Client: Which surface does the binder cover on this target, a ureidoglycolate hydrolase from Eubacteriales?

The target sequence: MIRLESITAENFKAYGTVLEFPENYGDTFYIVDTETDQPWRVAVFRYSSKEIKVVENHPTSKESFEPLKGITVLLAAEHEDPENYRAFVLDKPVCLKKGVWHQVMALTPEAQVKITENLEVPSEFYEYAVPKSVFLTDDSGK

The starting design, a 68-residue minibinder: GVSEEEKEAREAMRKELREGAEKYGVEVDEDMSPEELLKELAYYYEEQGYVPQEAARRVIKLIEKNMQ

Predicted starting complex, target first:
């Protein structure tokens, strides 16, 4: 059974930043993250999968996730060990560091996120021996 | 094997999720798993017009209570 966490700047800091104002920030504009050397793209991604078999990372691209519809679980791990993952309910938008292992699944019938990332996104993949899900049993009772 | 602590935690979570669903008048079957109940609650919050972040926060609140 995967333990789910809500997102805070502290518990997410190993994986990236939270798109939010710092506490007690005095101005109306705050730059959370930047990319200066490469073109970027904005996309939408929808999915209905209830489990994660494969995670990916992008060694040369950051990637933001902003929830648009439904409820998303974001699985993240530092590059050194994709088996040492944490699972977050995407209750705040985030931006992943380059090289962070990640994947999403939906708690609702479908979920949708906005993604901002580099235009070119070479990727590495890791396949878990056993798919990850929020709970280990399905509706069949097995 | 699953420990007795894990079995008790899972059943406690199932009861909490069922109570939450019943509180909102969400239709539940007697044999729904925690996963099925979670999905129904999440869908209910979305149908009620909660923005995605708030719906997620309410669901995680129920789960965190029982994931110790």
């Amino acid at each position: 059974m995967i333990r789910l966490e809500s997102i805070t700047a502290e518990n997410f800091k190993a994986y990236g930043t939270v798109l939010e104002f710092p506490e007690n920030y005095g101005d109306t504009f705050y730059i959370v993250d930047t990319e200066t050397d490469q073109p970027w793209r904005v996309a939408v991604f929808r999915y209905s999968s209830k489990e994660i078999k494969v995670v990916e990372n992008h060694p040369t691209s950051k990637e933001s996730f902003e929830p648009l519809k439904g409820i998303t679980v974001l699985l993240a791990a530092e590059h050194e060990d994709p088996e040492n993952y944490r699972a977050f309910v995407l209750d705040k938008p985030v931006c992943l560091k380059k090289g962070v292992w990640h994947q999403v699944m939906a708690l609702t019938p479908e979920a949708q996120v906005k993604i901002t990332e580099n235009l070119e996104v070479p990727s590495e993949f890791y396949e878990y021996a056993v798919p990850k899900s929020v709970f280990l049993t399905d509706d069949s009772g097995k | 094997g699953v420990s007795e602590e894990e079995k008790e935690a899972r059943e406690a979570m199932r009861k909490e999720l069922r109570e939450g669903a019943e509180k909102y008048g969400v239709e539940v079957d007697e044999d729904m798993s925690p996963e099925e109940l979670l999905k129904e609650l999440a869908y209910y919050y979305e149908e009620q017009g909660y923005v995605p972040q708030e719906a997620a926060r309410r669901v995680i609140k129920l789960i965190e209570k029982n994931m110790q």

Consultant: It covers a patch of strands and loops: the target's N-terminus, the stretches around Ile71, Asp91 and Pro109, and Phe135 near the C-terminus. The complexes are computed models, so every structure and outcome is a prediction rather than a measurement.

Client: The first step is M67Q. In the binder's third helix, Met67 rests against target Arg3 and hydrogen-bonds to it through its own backbone. Does the edit enhance binding?

Consultant: Yes, it is predicted to, and we keep it. Gln67 touches target Arg3 and Leu4 and hydrogen-bonds to Leu4's backbone. Its amide probably satisfies an exposed backbone group that methionine cannot.

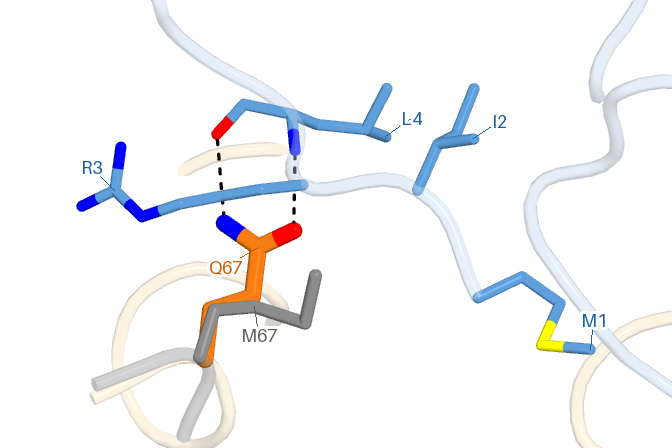
M67Q beside target Met1 through Leu4, with the old side chain gray, the new one orange and the target's residues blue. In every panel, a dashed line is a polar contact in that particular model; the text counts only contacts that most of the models share.

Client: Does Q67E, replacing that amide beside target Arg3 and Leu4, do anything to binding at all?

Consultant: Yes, it weakens predicted binding, so Gln67 stays. Glutamate forms a salt bridge with target Arg3 but loses Leu4. Charge pairing apparently cannot replace the backbone hydrogen bond.

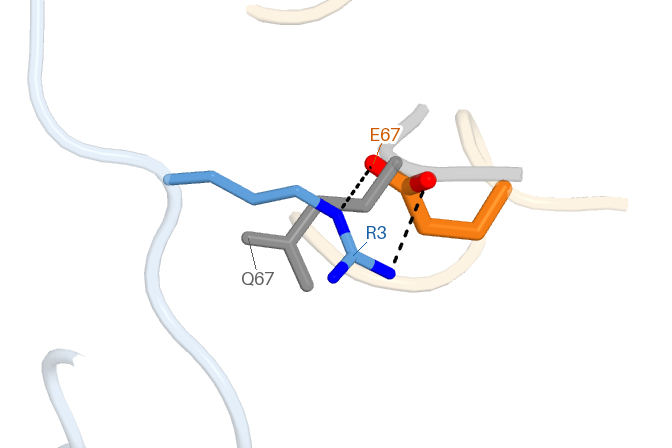
Q67E near target Arg3, with the old binder laid onto the new pose.

Client: Binder Pro52 begins the third helix, against target Pro67, Leu68 and Lys69. Is binding lower or higher after P52V?

Consultant: Much lower, as predicted, and the binder has no reliable placement. Proline suits the start of a helix, and its rigid ring may fit here in a way branched valine cannot.

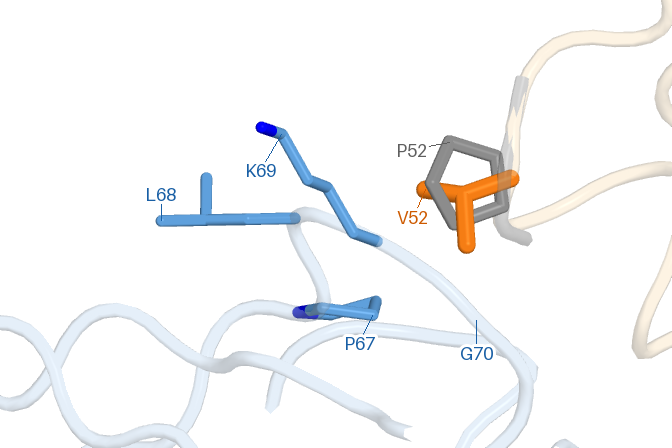
P52V beside target Pro67, Leu68, Lys69 and Gly70.

Client: Binder Ala56, in the same helix, touches target Ile71 and Asp91. Does A56N enhance binding?

Consultant: Yes, in the prediction, and it joins the best design so far. Asn56 keeps those neighbors, reaches target Val89 and Leu90, and hydrogen-bonds to the backbone of Gly70 and Thr72. A short amide seems to fill the space while supplying polar partners.

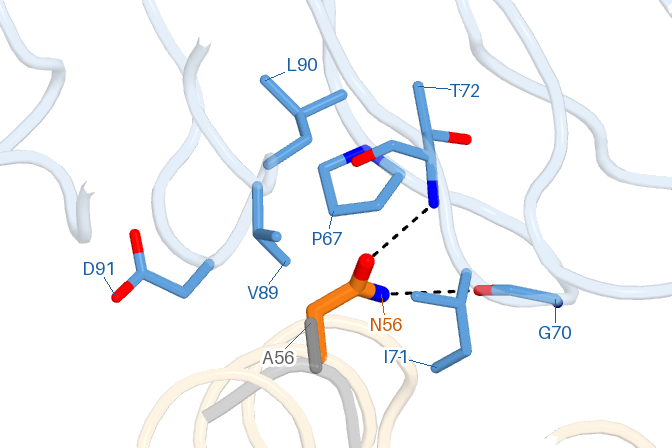
A56N among target Gly70, Ile71, Thr72, Val89, Leu90 and Asp91.

Client: Nearby, binder Gln53 lies against target Pro67 and Pro93. Does Q53E affect binding at all?

Consultant: Yes, predicted binding weakens greatly. Glu53 keeps both prolines and adds target Asp91 and Lys92, while binder Ile60 loses Asp91. Placing a negative charge beside that aspartate may cost more than the new contacts return.

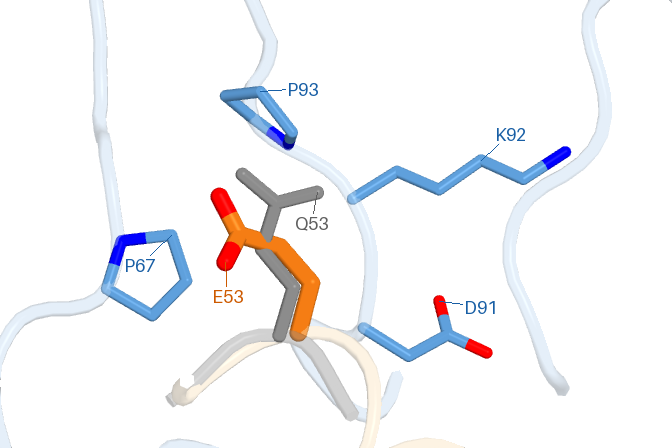
Q53E beside target Pro67, Asp91, Lys92 and Pro93.

Client: Binder Pro52 now touches target Pro67 and Leu68. Is binding lower or higher after P52L?

Consultant: Far lower in the model, with no dependable binding arrangement. Leucine is hydrophobic and comfortable in helices, so proline's particular shape or rigidity is probably what matters.

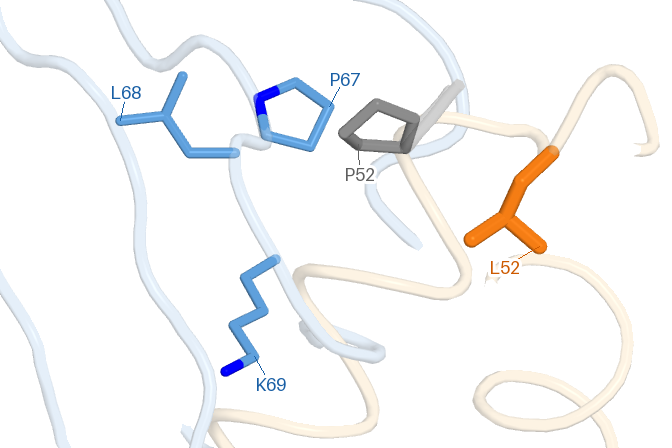
P52L near target Pro67, Leu68 and Lys69, with the variant laid onto the earlier design's pose.

Client: Binder Gln67 still contacts target Arg3 and bonds to Leu4's backbone. Does Q67H enhance binding?

Consultant: No, it sharply reduces predicted binding and leaves the placement uncertain. Histidine can hydrogen-bond, but its ring may lack the reach and geometry of glutamine's flexible amide.

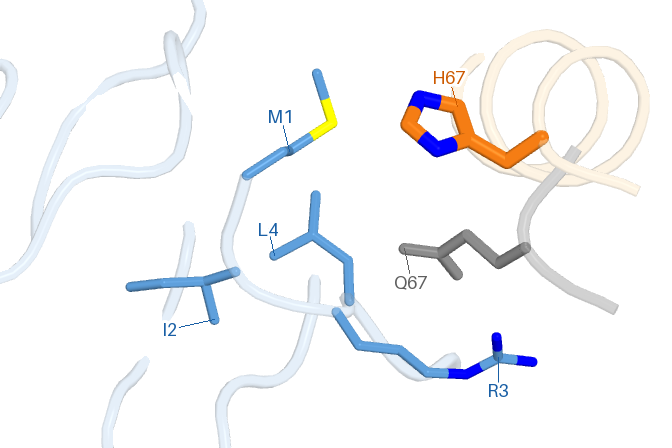
Q67H beside target Met1, Ile2, Arg3 and Leu4.

Client: Binder Val59, midway along the third helix, touches target Ile71. Does V59M do anything to binding?

Consultant: Yes, it is predicted to strengthen it, and we carry it forward. Met59 touches the same isoleucine, and binder Gln53 gains target Asp91 and Lys92. Methionine may mold better to Ile71 or favor the helix, though the contacts don't settle why.

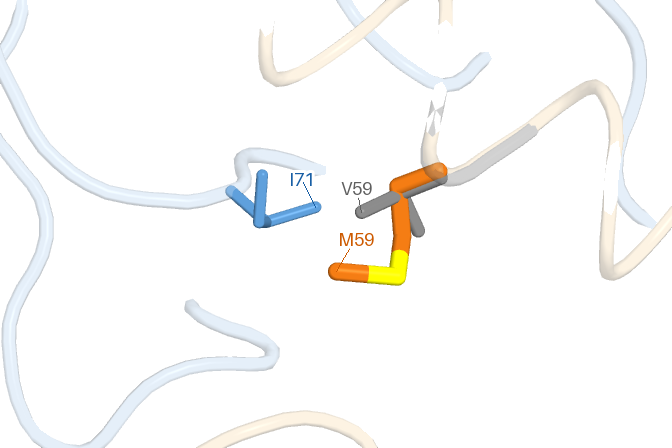
V59M beside target Ile71.

Client: With Met59 in place, binder Pro52 still meets target Pro67 and Leu68. Is binding lower or higher after P52V now?

Consultant: Again, predicted binding is far lower, with no trustworthy complex. The gains further along the helix don't appear to make proline dispensable.

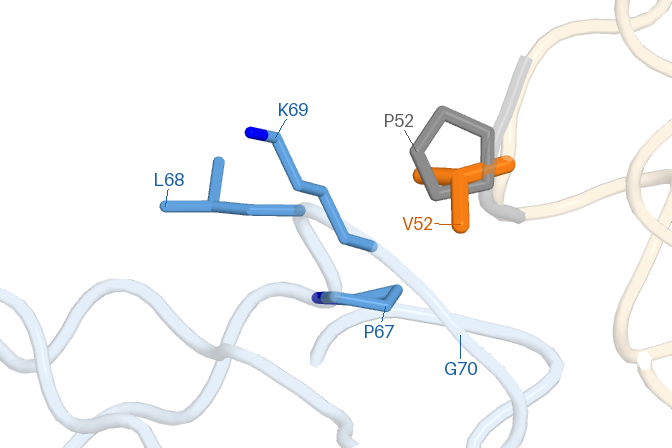
P52V next to target Pro67 through Gly70.

Client: Next come D31E, A42L and I63W together. In the binder, loop residue Asp31 has no lasting target contact, second-helix Ala42 grazes target Ile71 and Thr108, and third-helix Ile63 meets target Leu4. Do they enhance binding?

Consultant: No, predicted binding drops steeply and the binder finds no convincing position. Leucine or tryptophan could crowd the interface, but no single edit can be blamed.

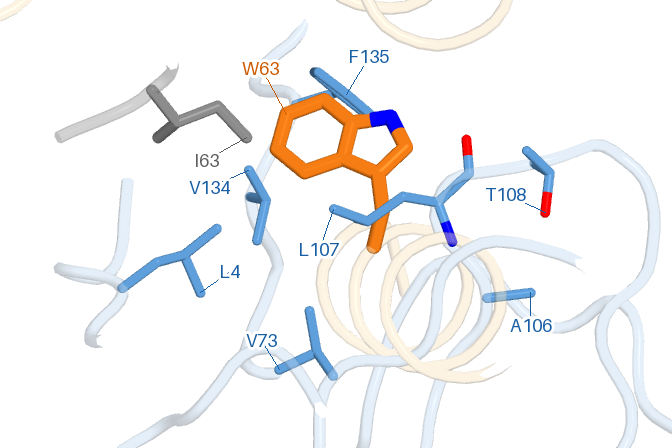
I63W near target Leu4, Val73, Leu107 and Phe135, with the variant laid onto the earlier design's pose.

Client: Binder Ile60, in the third helix, spans target Leu4, Glu5, Ser6, Val89 and Asp91. Does I60K change binding at all?

Consultant: Yes, it greatly weakens predicted binding, and the docking becomes unreliable. Despite the nearby acids, this site probably needs a nonpolar side chain against target Leu4 and Val89.

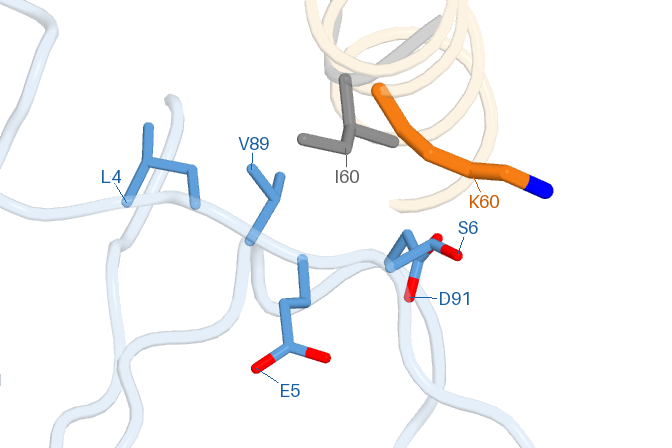
I60K among target Leu4, Glu5, Ser6, Val89 and Asp91.

Client: Binder Glu46, in the second helix, only brushes target Lys69. Is binding lower or higher after E46W?

Consultant: Predicted to be much lower, without a credible placement. So light a contact explains little, though losing a charge near lysine or adding bulk could contribute.

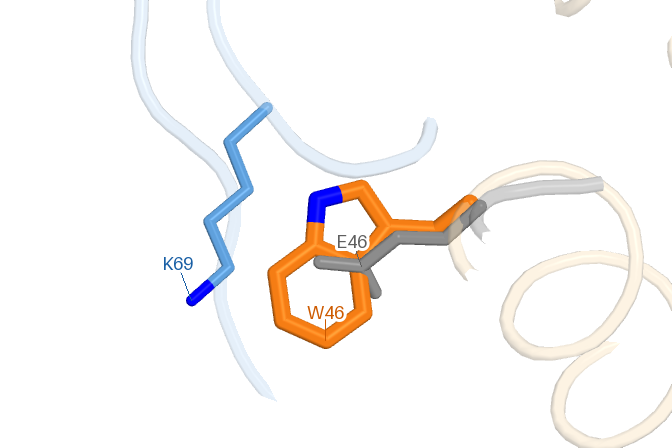
E46W near target Lys69, with the variant laid onto the earlier design's pose.

Client: Back to binder Ile60, stretching from target Leu4 to Val89 and Asp91. Does I60V enhance binding?

Consultant: No, it reduces predicted binding greatly. Val60 keeps target Ser6, Val89 and Asp91 but loses Leu4 and Glu5. The binder's first helix also loses contacts with target Phe135 and Leu136. Being nonpolar seems insufficient without isoleucine's reach.

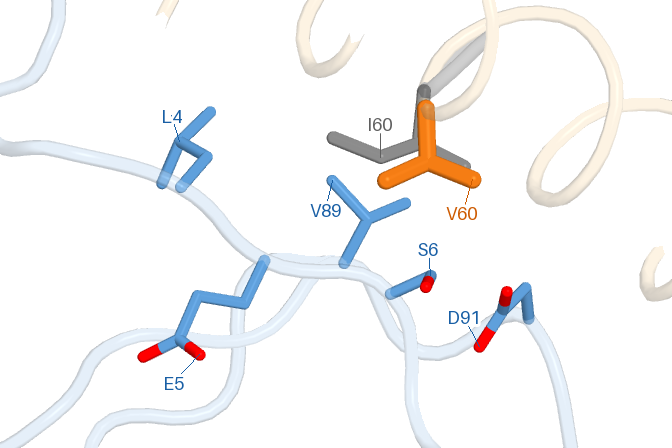
I60V among target Leu4, Glu5, Ser6, Val89 and Asp91.

Client: This step combines E4P, M13L and V51S. In the binder, first-helix Met13 touches target Met1, Val134 and Phe135, while Glu4 in that helix and Val51 in a loop make no persistent target contact. Do they do anything to binding?

Consultant: Yes, predicted binding strengthens, and all three enter the best design so far. Leu13 retains only target Phe135, binder Glu6 loses a hydrogen bond to target Met1's backbone, and Pro4 and Ser51 stay off the interface. The contacts don't explain the gain. Proline and serine might stabilize the starts of helices, but no edit can be credited alone.

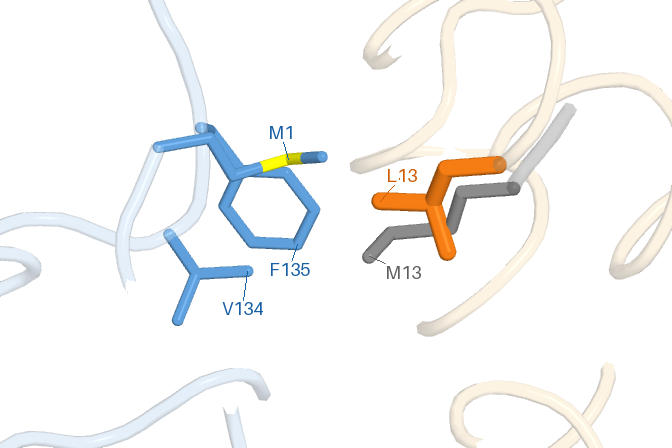
M13L beside target Met1, Val134 and Phe135.

Client: Binder Glu64, in the third helix, hydrogen-bonds to target Ser6's side chain and backbone. Is binding lower or higher after E64L?

Consultant: Far lower, by prediction. Leu64 touches target Leu4, Glu5, Ser6 and Val89, but the binder shifts. Its Pro52 leaves target Pro67 and Leu68, and its Asn56 loses the bond to target Thr72. Glutamate's hydrogen bonds probably hold the helix in register.

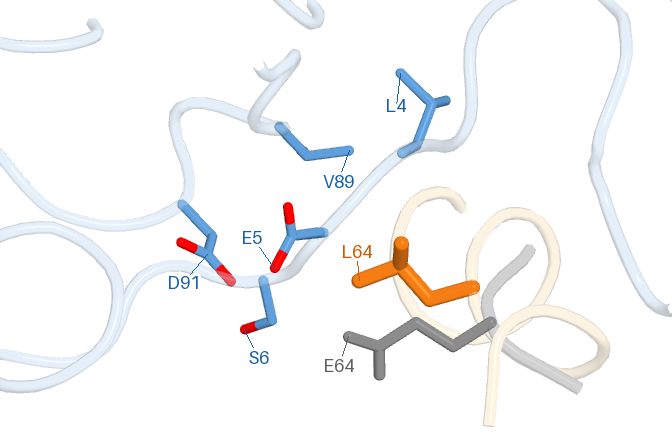
E64L beside target Leu4, Glu5, Ser6, Val89 and Asp91.

Client: Binder Glu6, in the first helix, leans on target Leu136. Does E6H enhance binding?

Consultant: No, predicted binding is essentially unaltered, so Glu6 stays. His6 touches the same leucine, and binder Leu38 picks up target Ile71. This contact seems not to depend on charge.

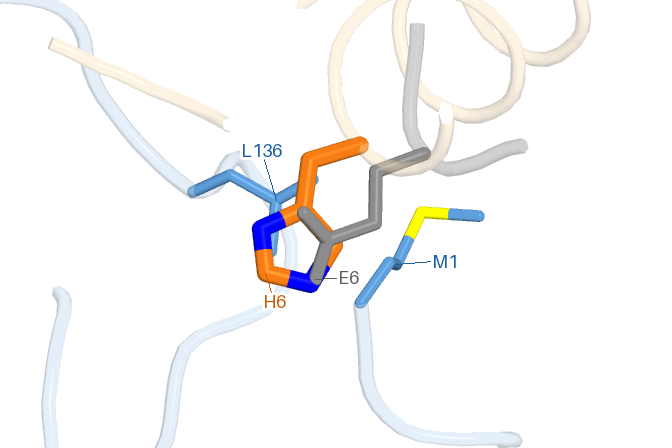
E6H near target Met1 and Leu136.

Client: Now take V2L, E35D and N56A. In the binder, N-terminal Val2 touches target Leu136, second-helix Glu35 touches target Phe135, and Asn56 bonds to the backbone of target Gly70 and Thr72. Do these affect binding at all?

Consultant: Yes, they weaken predicted binding greatly. Leu2 adds target Thr137 and Asp138, and Asp35 keeps Phe135, but Ala56 retains only Ile71 and Asp91, without the hydrogen bonds. Binder Glu64 also loses its bond to target Ser6's backbone. Given the earlier A56N result, N56A is the likeliest cause, though this step doesn't isolate it.

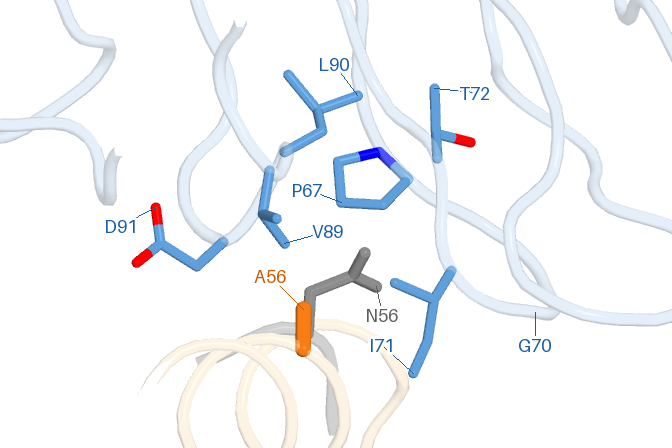
N56A among target Gly70, Ile71, Thr72, Val89, Leu90 and Asp91.

Client: Is binding lower or higher after P52E, where the binder's proline meets target Pro67 and Leu68?

Consultant: Much lower in the prediction, with no well-defined complex. Glutamate fares like valine and leucine, again suggesting that the ring itself matters.

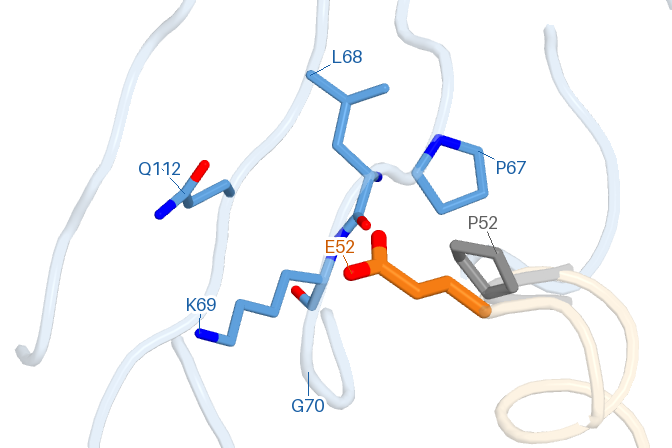
P52E near target Pro67 through Gly70 and Gln112, with the variant laid onto the earlier design's pose.

Client: Which design is best overall?

Consultant: The one carrying M67Q, A56N, V59M, E4P, M13L and V51S. It is predicted to bind far better than the start, with a confidently modelled interface.

Its sequence: GVSPEEKEAREALRKELREGAEKYGVEVDEDMSPEELLKELAYYYEEQGYSPQEANRRMIKLIEKNQQ

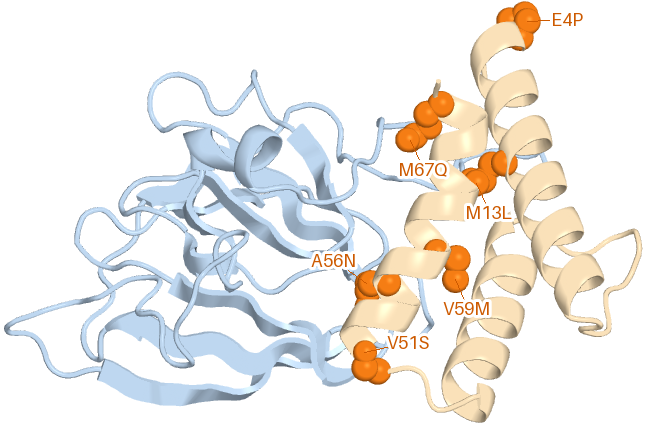
The whole final complex, with the target pale blue, the binder pale orange and the side chains that differ from the start as orange spheres.

Client: So what does this target want from a binder?

Consultant: The predictions favor a third helix that combines close nonpolar fit with well-placed hydrogen bonds. On the polar side, they favor binder Asn56 for the backbone of target Gly70 and Thr72, binder Glu64 for target Ser6, and binder Gln67 for target Leu4's backbone. For shape, they favor binder Pro52 against target Pro67 and Leu68, binder Met59 on target Ile71, and binder Ile60 bridging target Leu4 and Val89. Binder Leu13, Pro34, Glu35 and Leu38 also gather around target Phe135, though their individual contributions are untested.

The predictions argue against replacing the binder's Pro52, shortening or charging its Ile60, putting an acid at its position 53 beside target Asp91, or placing tryptophan at its position 46. They also disfavor trading the hydrogen bonds of binder Glu64 or Gln67 for extra nonpolar contact or a salt bridge.